The target is a NIPSNAP domain-containing protein from Actinomycetes.

Target sequence: MAEYMLAQLRLRYGFATLERYNATMPLVRDLFESQGIRLRHGVVTRVGPLFEAWNLWEIEDQGHVARAFAALASSPSPEFETVAQALDEIVVSEDVRYLESLPFSPV

Starting nanobody, numbered sequentially along the chain: QLQLVESGGGLVQAGGSLRLSCTASGSTGTMGWFRQGPGKEREFVASITRFFGFAYYVDSVKGRFTISRDNAKNTLYLQMNSLKSEDTAVYYCAARRLGGGSEYAHWGKGTRVTVSS

Co-folded model of the target and the binder:
């Protein structure tokens, strides 16, 4: 059974923010992937609350994210510092959910 | 308005330890500690990001101080070990707004740390 973390982010208003978000998230993806956390889907609101982005991450279990953060922080790279600074400057709020697949899910 | 309230300052012997706390009245972005020694300008000590918890330190405190935060309690900590007389200062908690760029917009009133020999 697949387990997921859904991060719902509200970004600072503005196209410059979205541009910076799009430049930053590949680094986030690569950092998490180095810890076995795979980005399954990243989307942004087309209709609805503007400047809201959703990232669906595949994880091993609920403790996986905490272990990943601990590992990344213990040996921080310049990329890790860059990403951490960028997200704090552009993300206004974050809601996180831990999810599991239902039987009808195709994967 | 976001409020920041520091605690944990006091008088401590050189080589000793103190733990500072700072409670915010709401959610923040990056939080940090700054200090102002007698006759000196305020200087950066340490900061920690909200996302990923990346910690940054001025060189003079690396290995001795540890910054941490508990986002659920809106609380920032500074564990200060192996204290030296040059660490004597008023320590200020500071926070950036969530998504508010790189400026520290909110400041506490400070807590005094005195390190005696």

Every structure and outcome here comes from computational prediction, and none has been measured.

## Step 1: G99S

Relative to the starting design, G99S is predicted to strongly disfavor complex formation. Binder G99 hydrogen bonds through its backbone to target R12 and to the backbones of target D88 and V91. With serine, the binder can no longer be placed reliably. Such a close approach probably depends on glycine's small size or flexibility. The starting design remains the template.

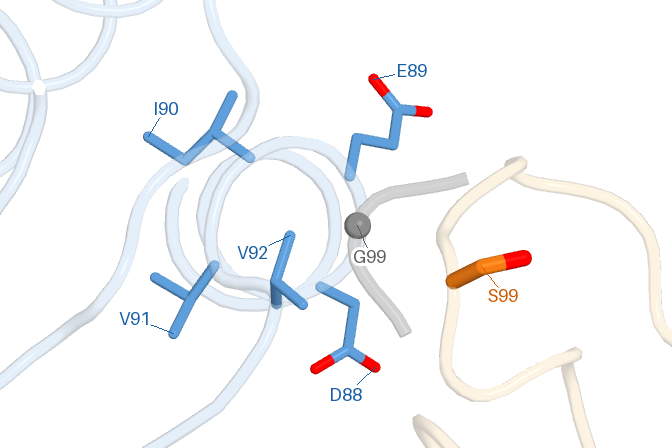
G99S beside target D88, E89, I90, V91 and V92, with the old residue in gray, the new one in orange and the target in blue. Each close-up shows one of several predicted models, with close polar atoms joined by dashes; the description keeps to bonds found in a majority of the models.

## Step 2: T30K

In the presence of T30K, predicted binding is enhanced. Binder T30 hydrogen bonds to target D88 through both backbone and side chain, whereas K30 keeps only the backbone bond. A positive charge might suit the acidic neighbor, but no salt bridge appears, and the contacts do not explain the gain. T30K enters the template.

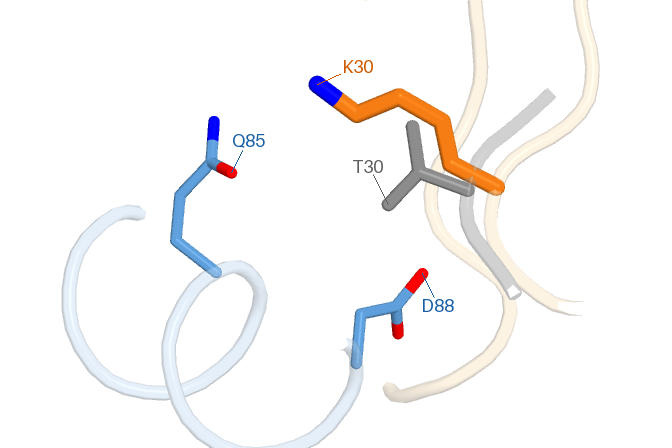
T30K with target Q85 and D88.

## Step 3: G29D/R50L

G29D/R50L, compared with the template, is predicted to reduce affinity sharply. Binder G29 only grazes target D88, while binder R50 makes a backbone hydrogen bond to it. The variant has no dependable binding mode. Aspartate may repel D88, or leucine may unsettle the loop around position 50, but the two effects cannot be separated. Neither mutation is kept.

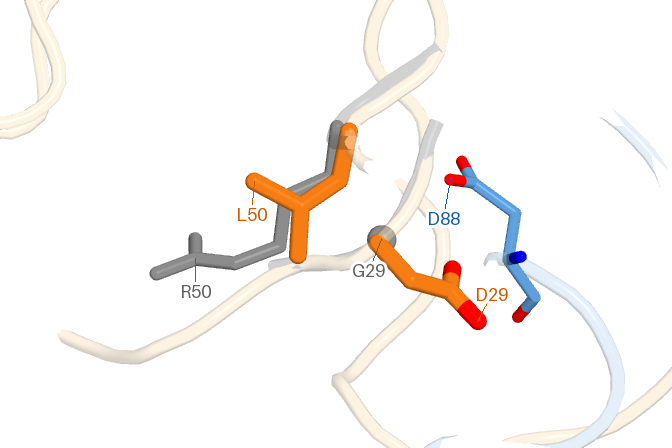
G29D/R50L laid onto the template's pose, near target D88.

## Step 4: T49L

Once T49L is made, the modelled interaction is severely undermined. Binder T49 rests against A84 and D88 on a target helix, and with leucine the complex becomes uncertain. The likely reason is that a compact threonine fits a space too tight for a longer side chain. T49 stays.

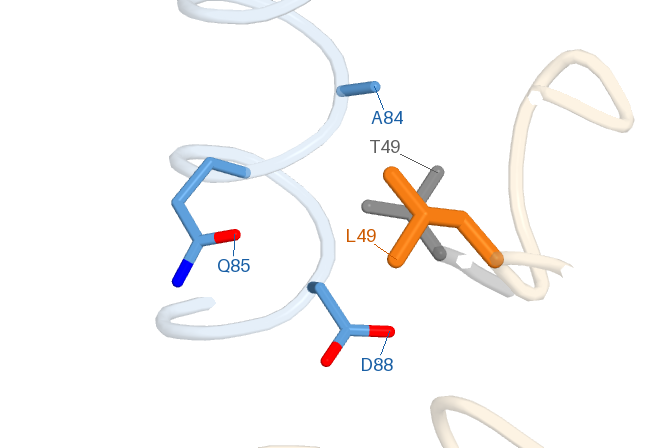
T49L with target A84, Q85 and D88.

## Step 5: F51L

Swap in F51L and the nanobody is expected to be a much weaker binder. Its F51 lies across target L87, D88, V91 and E94, spanning helix, loop and strand, and its backbone hydrogen bonds to D88. The leucine variant yields no trustworthy arrangement, which suggests that this patch needs a broad aromatic face. The template is unchanged.

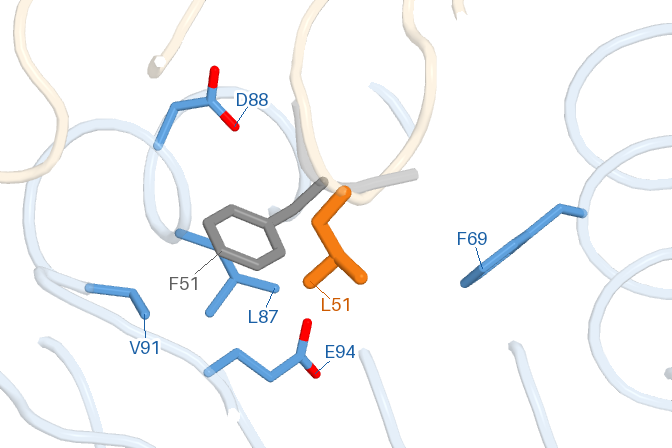
F51L overlaid on the template's pose, with target F69, L87, D88, V91 and E94.

## Step 6: F54L/Y56V

Relative to the template, F54L/Y56V makes the computed interaction neither clearly stronger nor weaker. Binder L54 retains the phenylalanine's contacts with target P76, F80 and E81 and adds A84. Binder Y56 touches and hydrogen bonds to target E81 and Q85, whereas V56 makes no lasting contact. The tyrosine's bonds therefore look dispensable, unless L54 is offsetting their loss. The pair is not carried forward.

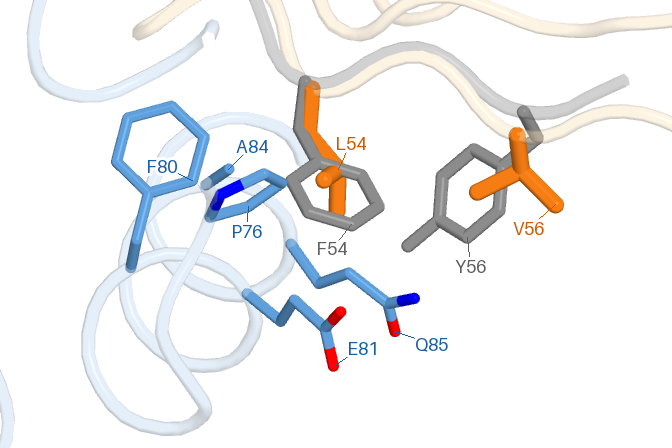
F54L/Y56V with target P76, F80, E81, A84 and Q85.

## Step 7: K30S/F52P

K30S/F52P seems, in the prediction, to heavily disfavor complex formation. In the template, K30 bonds through its backbone to target D88, and F52 sits in a hydrophobic pocket formed by target V28, F32, F69, F80, V83, A84 and L87. The variant cannot be positioned with confidence. Proline would leave much of the pocket empty and constrain the loop, making it the likelier cause, although K30S may contribute. Both are dropped.

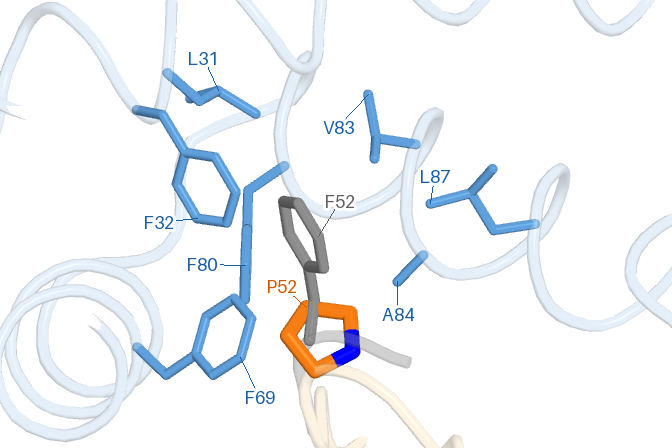
F52P among target L31, F32, F69, F80, V83, A84 and L87.

## Step 8: F52W

With F52W present, modelled binding appears enhanced. Binder W52 keeps all of the phenylalanine's pocket contacts and also reaches target L31, so the larger indole presumably fills the cavity more completely. The gain comes despite losses elsewhere: binder F51 no longer touches target E94, and binder G99 gives up its backbone bond to target V91. F52W joins T30K in the template.

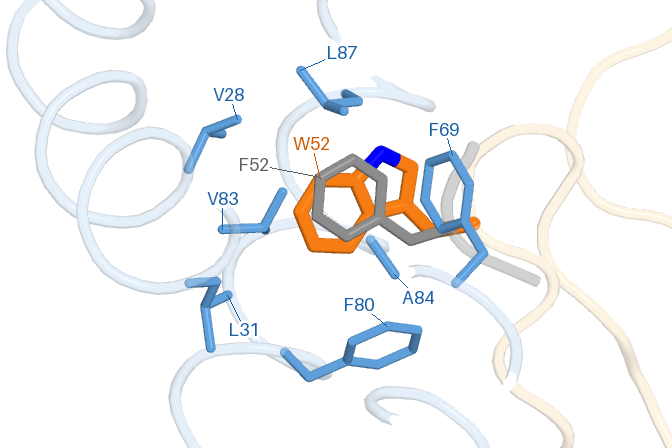
F52W among target V28, L31, F69, F80, V83, A84 and L87.

## Step 9: T49L/W52G

Compared with the template, T49L/W52G is predicted to reduce affinity greatly. Binder G52 vacates the pocket and only brushes target F80, while binder L49 touches target A84 and Q85 in place of A84 and D88. Binder F51 also loses its hold on target D88 and V91.

New contacts, including a salt bridge from binder R96 to target D88, do not compensate. The empty pocket is a plausible cause, but T49L was damaging alone in step 4, so both may contribute. Neither is retained.

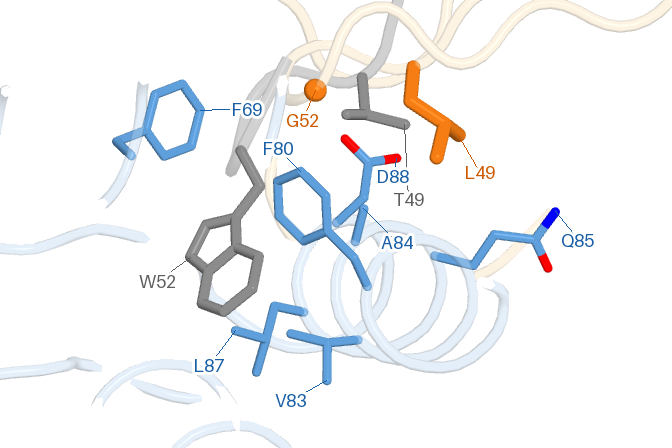
T49L/W52G with target F69, F80, V83, A84, Q85, L87 and D88.

## Step 10: G99H

Once G99H is made, the predicted interaction is undermined. In this template, binder G99 only skims target R12 and the stretch from D88 to V91. H99 makes a backbone hydrogen bond to R12 and leans on target R12 and V92, while binder F51 and F54 gain contact with target S93 and A84, respectively. These additions do not explain the decline, though the serine result also suggests a preference for glycine. G99 stays.

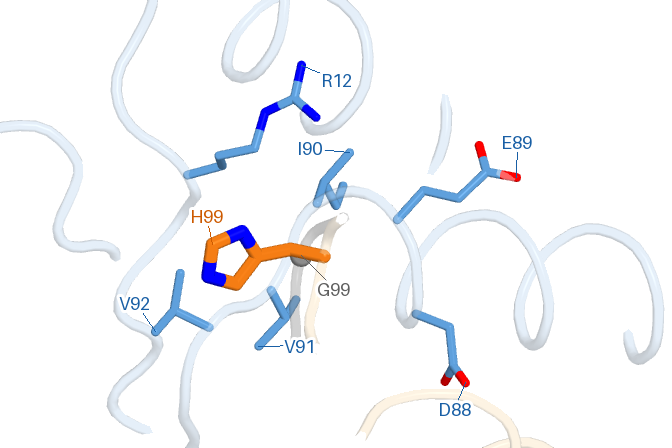
G99H with target R12 and D88 through V92.

## Step 11: R50Y

Swap in R50Y and the nanobody is expected to bind much like the template. Either residue hydrogen bonds to target D88 through its backbone, so arginine's charge appears unnecessary. Binder F51 regains target E94, and binder L98 and G99 engage D88, without a clear benefit. The template keeps R50.

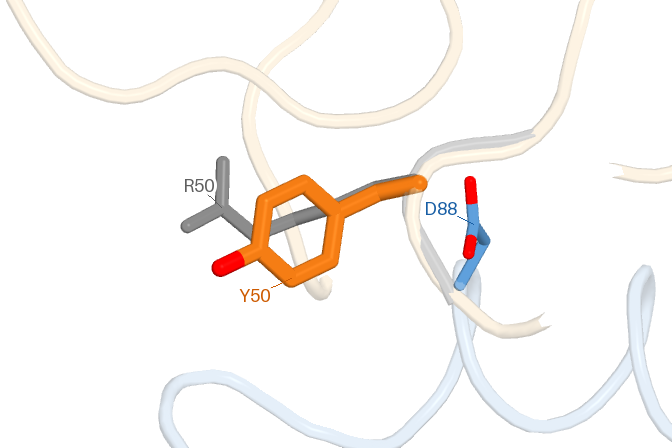
R50Y beside target D88.

## Step 12: R50Y/F51W

Relative to the template, R50Y/F51W makes the computed interaction stronger. Both binder positions keep their backbone bonds to target D88. W51 still covers target L87, D88 and V91, extends onto strand residues S93 and E94, and hydrogen bonds to the V91 backbone, presumably through the indole NH that phenylalanine lacks. Elsewhere, binder F54 picks up target A84, and binder L98 and G99 engage D88 as binder T49 releases it.

Since R50Y alone was neutral, the gain points to F51W, though it may depend on having tyrosine alongside. Both mutations enter the template.

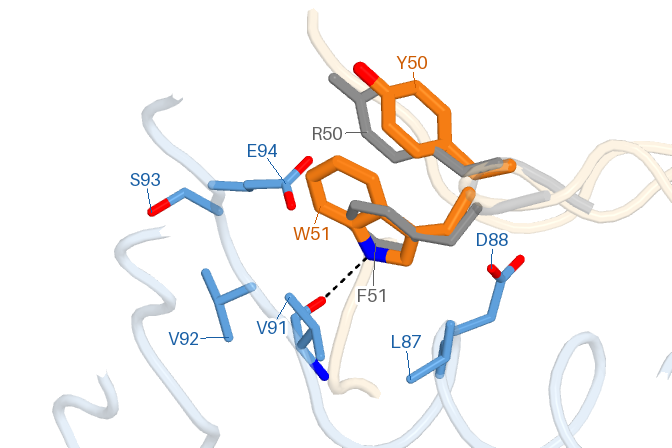
R50Y/F51W with target L87, D88, V91, V92, S93 and E94.

## Step 13: F54D

F54D is predicted to strongly disfavor complex formation relative to the template. Binder F54 covers target P76, F80, E81 and A84, and no reliable complex emerges with aspartate. The mutation removes a nonpolar surface and brings negative charge near E81, and either could account for the loss. F54 stays.

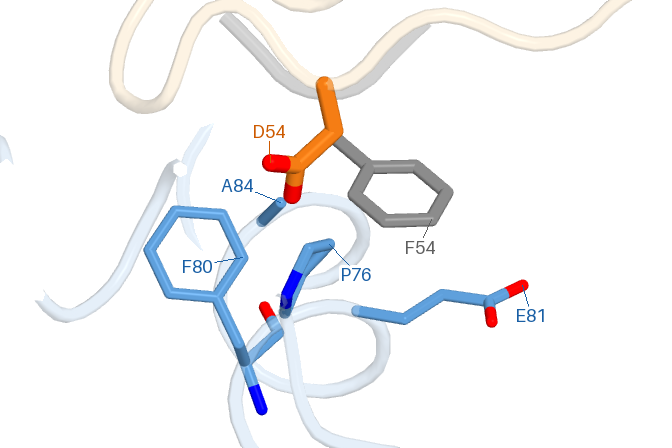
F54D laid onto the template's pose, with target P76, F80, E81 and A84.

## Step 14: K30T

In the presence of the reversion K30T, predicted binding appears essentially unaffected. Binder T30 keeps the backbone bond to target D88 and restores the side-chain bond. Binder T49 regains D88 and binder G101 bonds to the backbone of target E89, while binder Y56 stops packing against target Q85. The advantage of lysine in step 2 thus seems to depend on the surrounding sequence. The template retains K30.

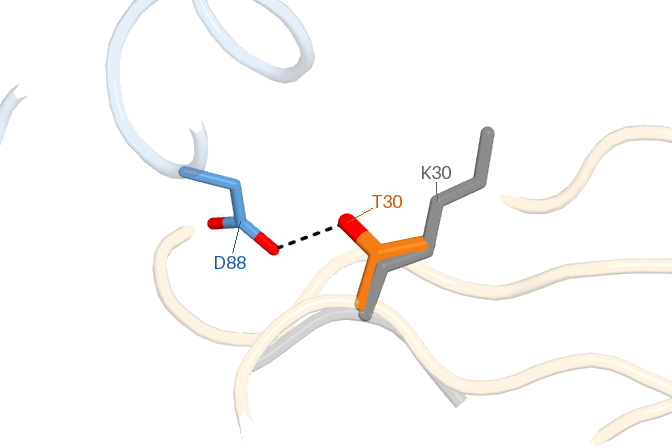
K30T beside target D88.

## Step 15: W51F/W52G

W51F/W52G, compared with the template, is predicted to lower affinity steeply. Binder F51 holds most of its patch but loses target S93 and the hydrogen bond to target V91. Binder G52 has only glancing contact with target F69, A73 and F80. W51F alone would recreate the step 11 variant and merely surrender the step 12 gain, so the emptied pocket probably explains the larger fall. Both tryptophans stay.

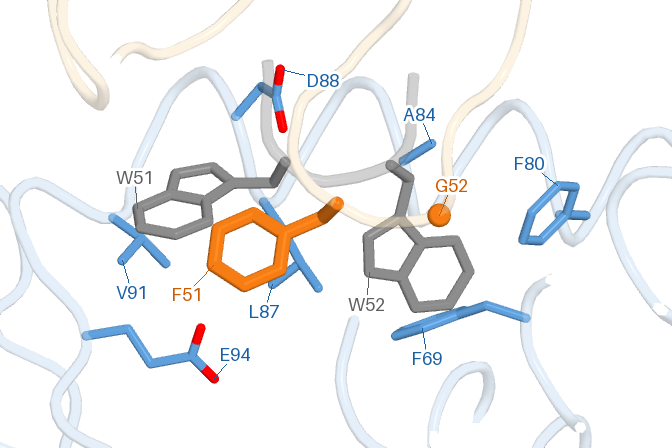
W51F/W52G with target F69, F80, A84, L87, D88, V91 and E94.

## Step 16: T49K

Once T49K is made, the modelled interaction is badly undermined. Binder T49 sits against target A84, and the lysine variant has no well-defined placement, despite the acidic target D88 nearby. Because nonpolar leucine and charged lysine both fare poorly, size is the likely constraint. T49 is retained.

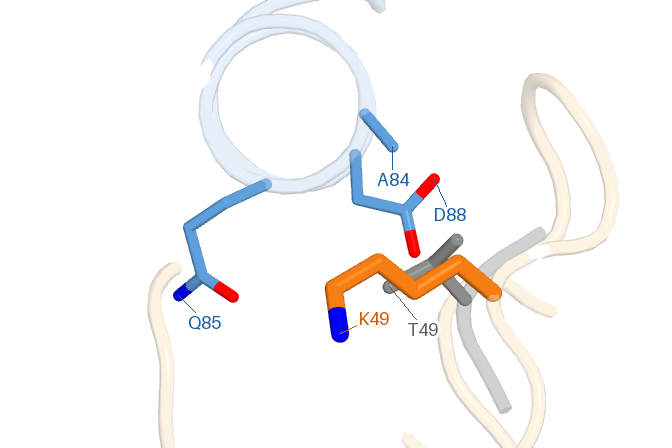
T49K with target A84, Q85 and D88.

## Step 17: F54Y

Swap in F54Y and the nanobody's expected binding ends up about the same as the template's. Binder Y54 covers target P76, F80, E81 and A84 as before and adds a hydrogen bond to E81. That bond may do little more than replace bonds to water. Together with the leucine and aspartate variants, this suggests that nonpolar coverage matters most here. F54Y is not adopted.

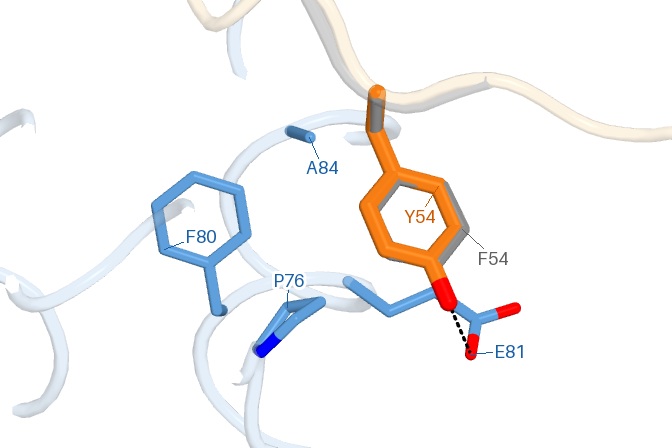
F54Y with target P76, F80, E81 and A84.

## What the predictions favor

The best design is T30K/R50Y/F51W/F52W. It has a confidently modelled interface and is predicted to bind far better than the starting nanobody.

Final sequence: QLQLVESGGGLVQAGGSLRLSCTASGSTGKMGWFRQGPGKEREFVASITYWWGFAYYVDSVKGRFTISRDNAKNTLYLQMNSLKSEDTAVYYCAARRLGGGSEYAHWGKGTRVTVSS

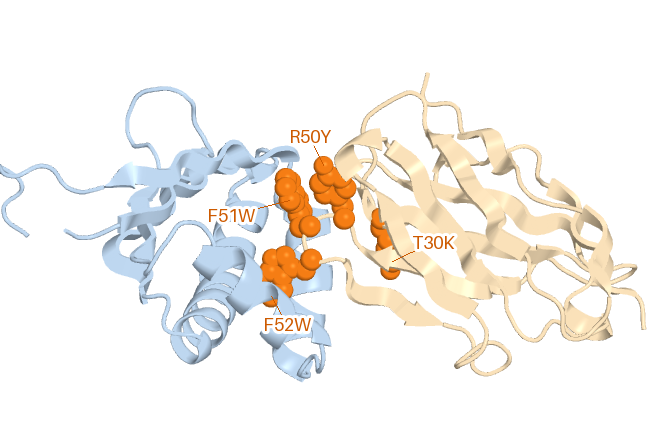
The whole final complex, with the target in pale blue, the binder in pale orange and side chains that differ from the start as orange spheres.

The predictions favor large aromatic side chains at binder positions 51 and 52, with tryptophan the best of those tried at each. W52 occupies the target pocket lined by V28, L31, F32, F69, F80, V83, A84 and L87. W51 spans the target surface from L87 to E94 and bonds to the V91 backbone. Binder position 54 needs a sizeable, largely nonpolar side chain over target P76 and F80: phenylalanine and tyrosine both serve, as does leucine in combination with Y56V.

Target D88 is the polar anchor, held by the backbones of binder residues 30, 50, 51 and 99. There is some side-chain freedom here, with lysine or threonine accepted at 30 in the final design and arginine or tyrosine comparable at 50. Binder position 49 favors compact threonine, and 99 favors glycine.

The predictions argue against longer side chains at 49, any side chain at 99, smaller residues at 51 or 52, and aspartate at 54. They also disfavor the pairs G29D/R50L and K30S/F52P. Added hydrogen bonds alone bring little computed benefit, and the clearest gains accompany fuller aromatic coverage of the pocket and the strand beside it.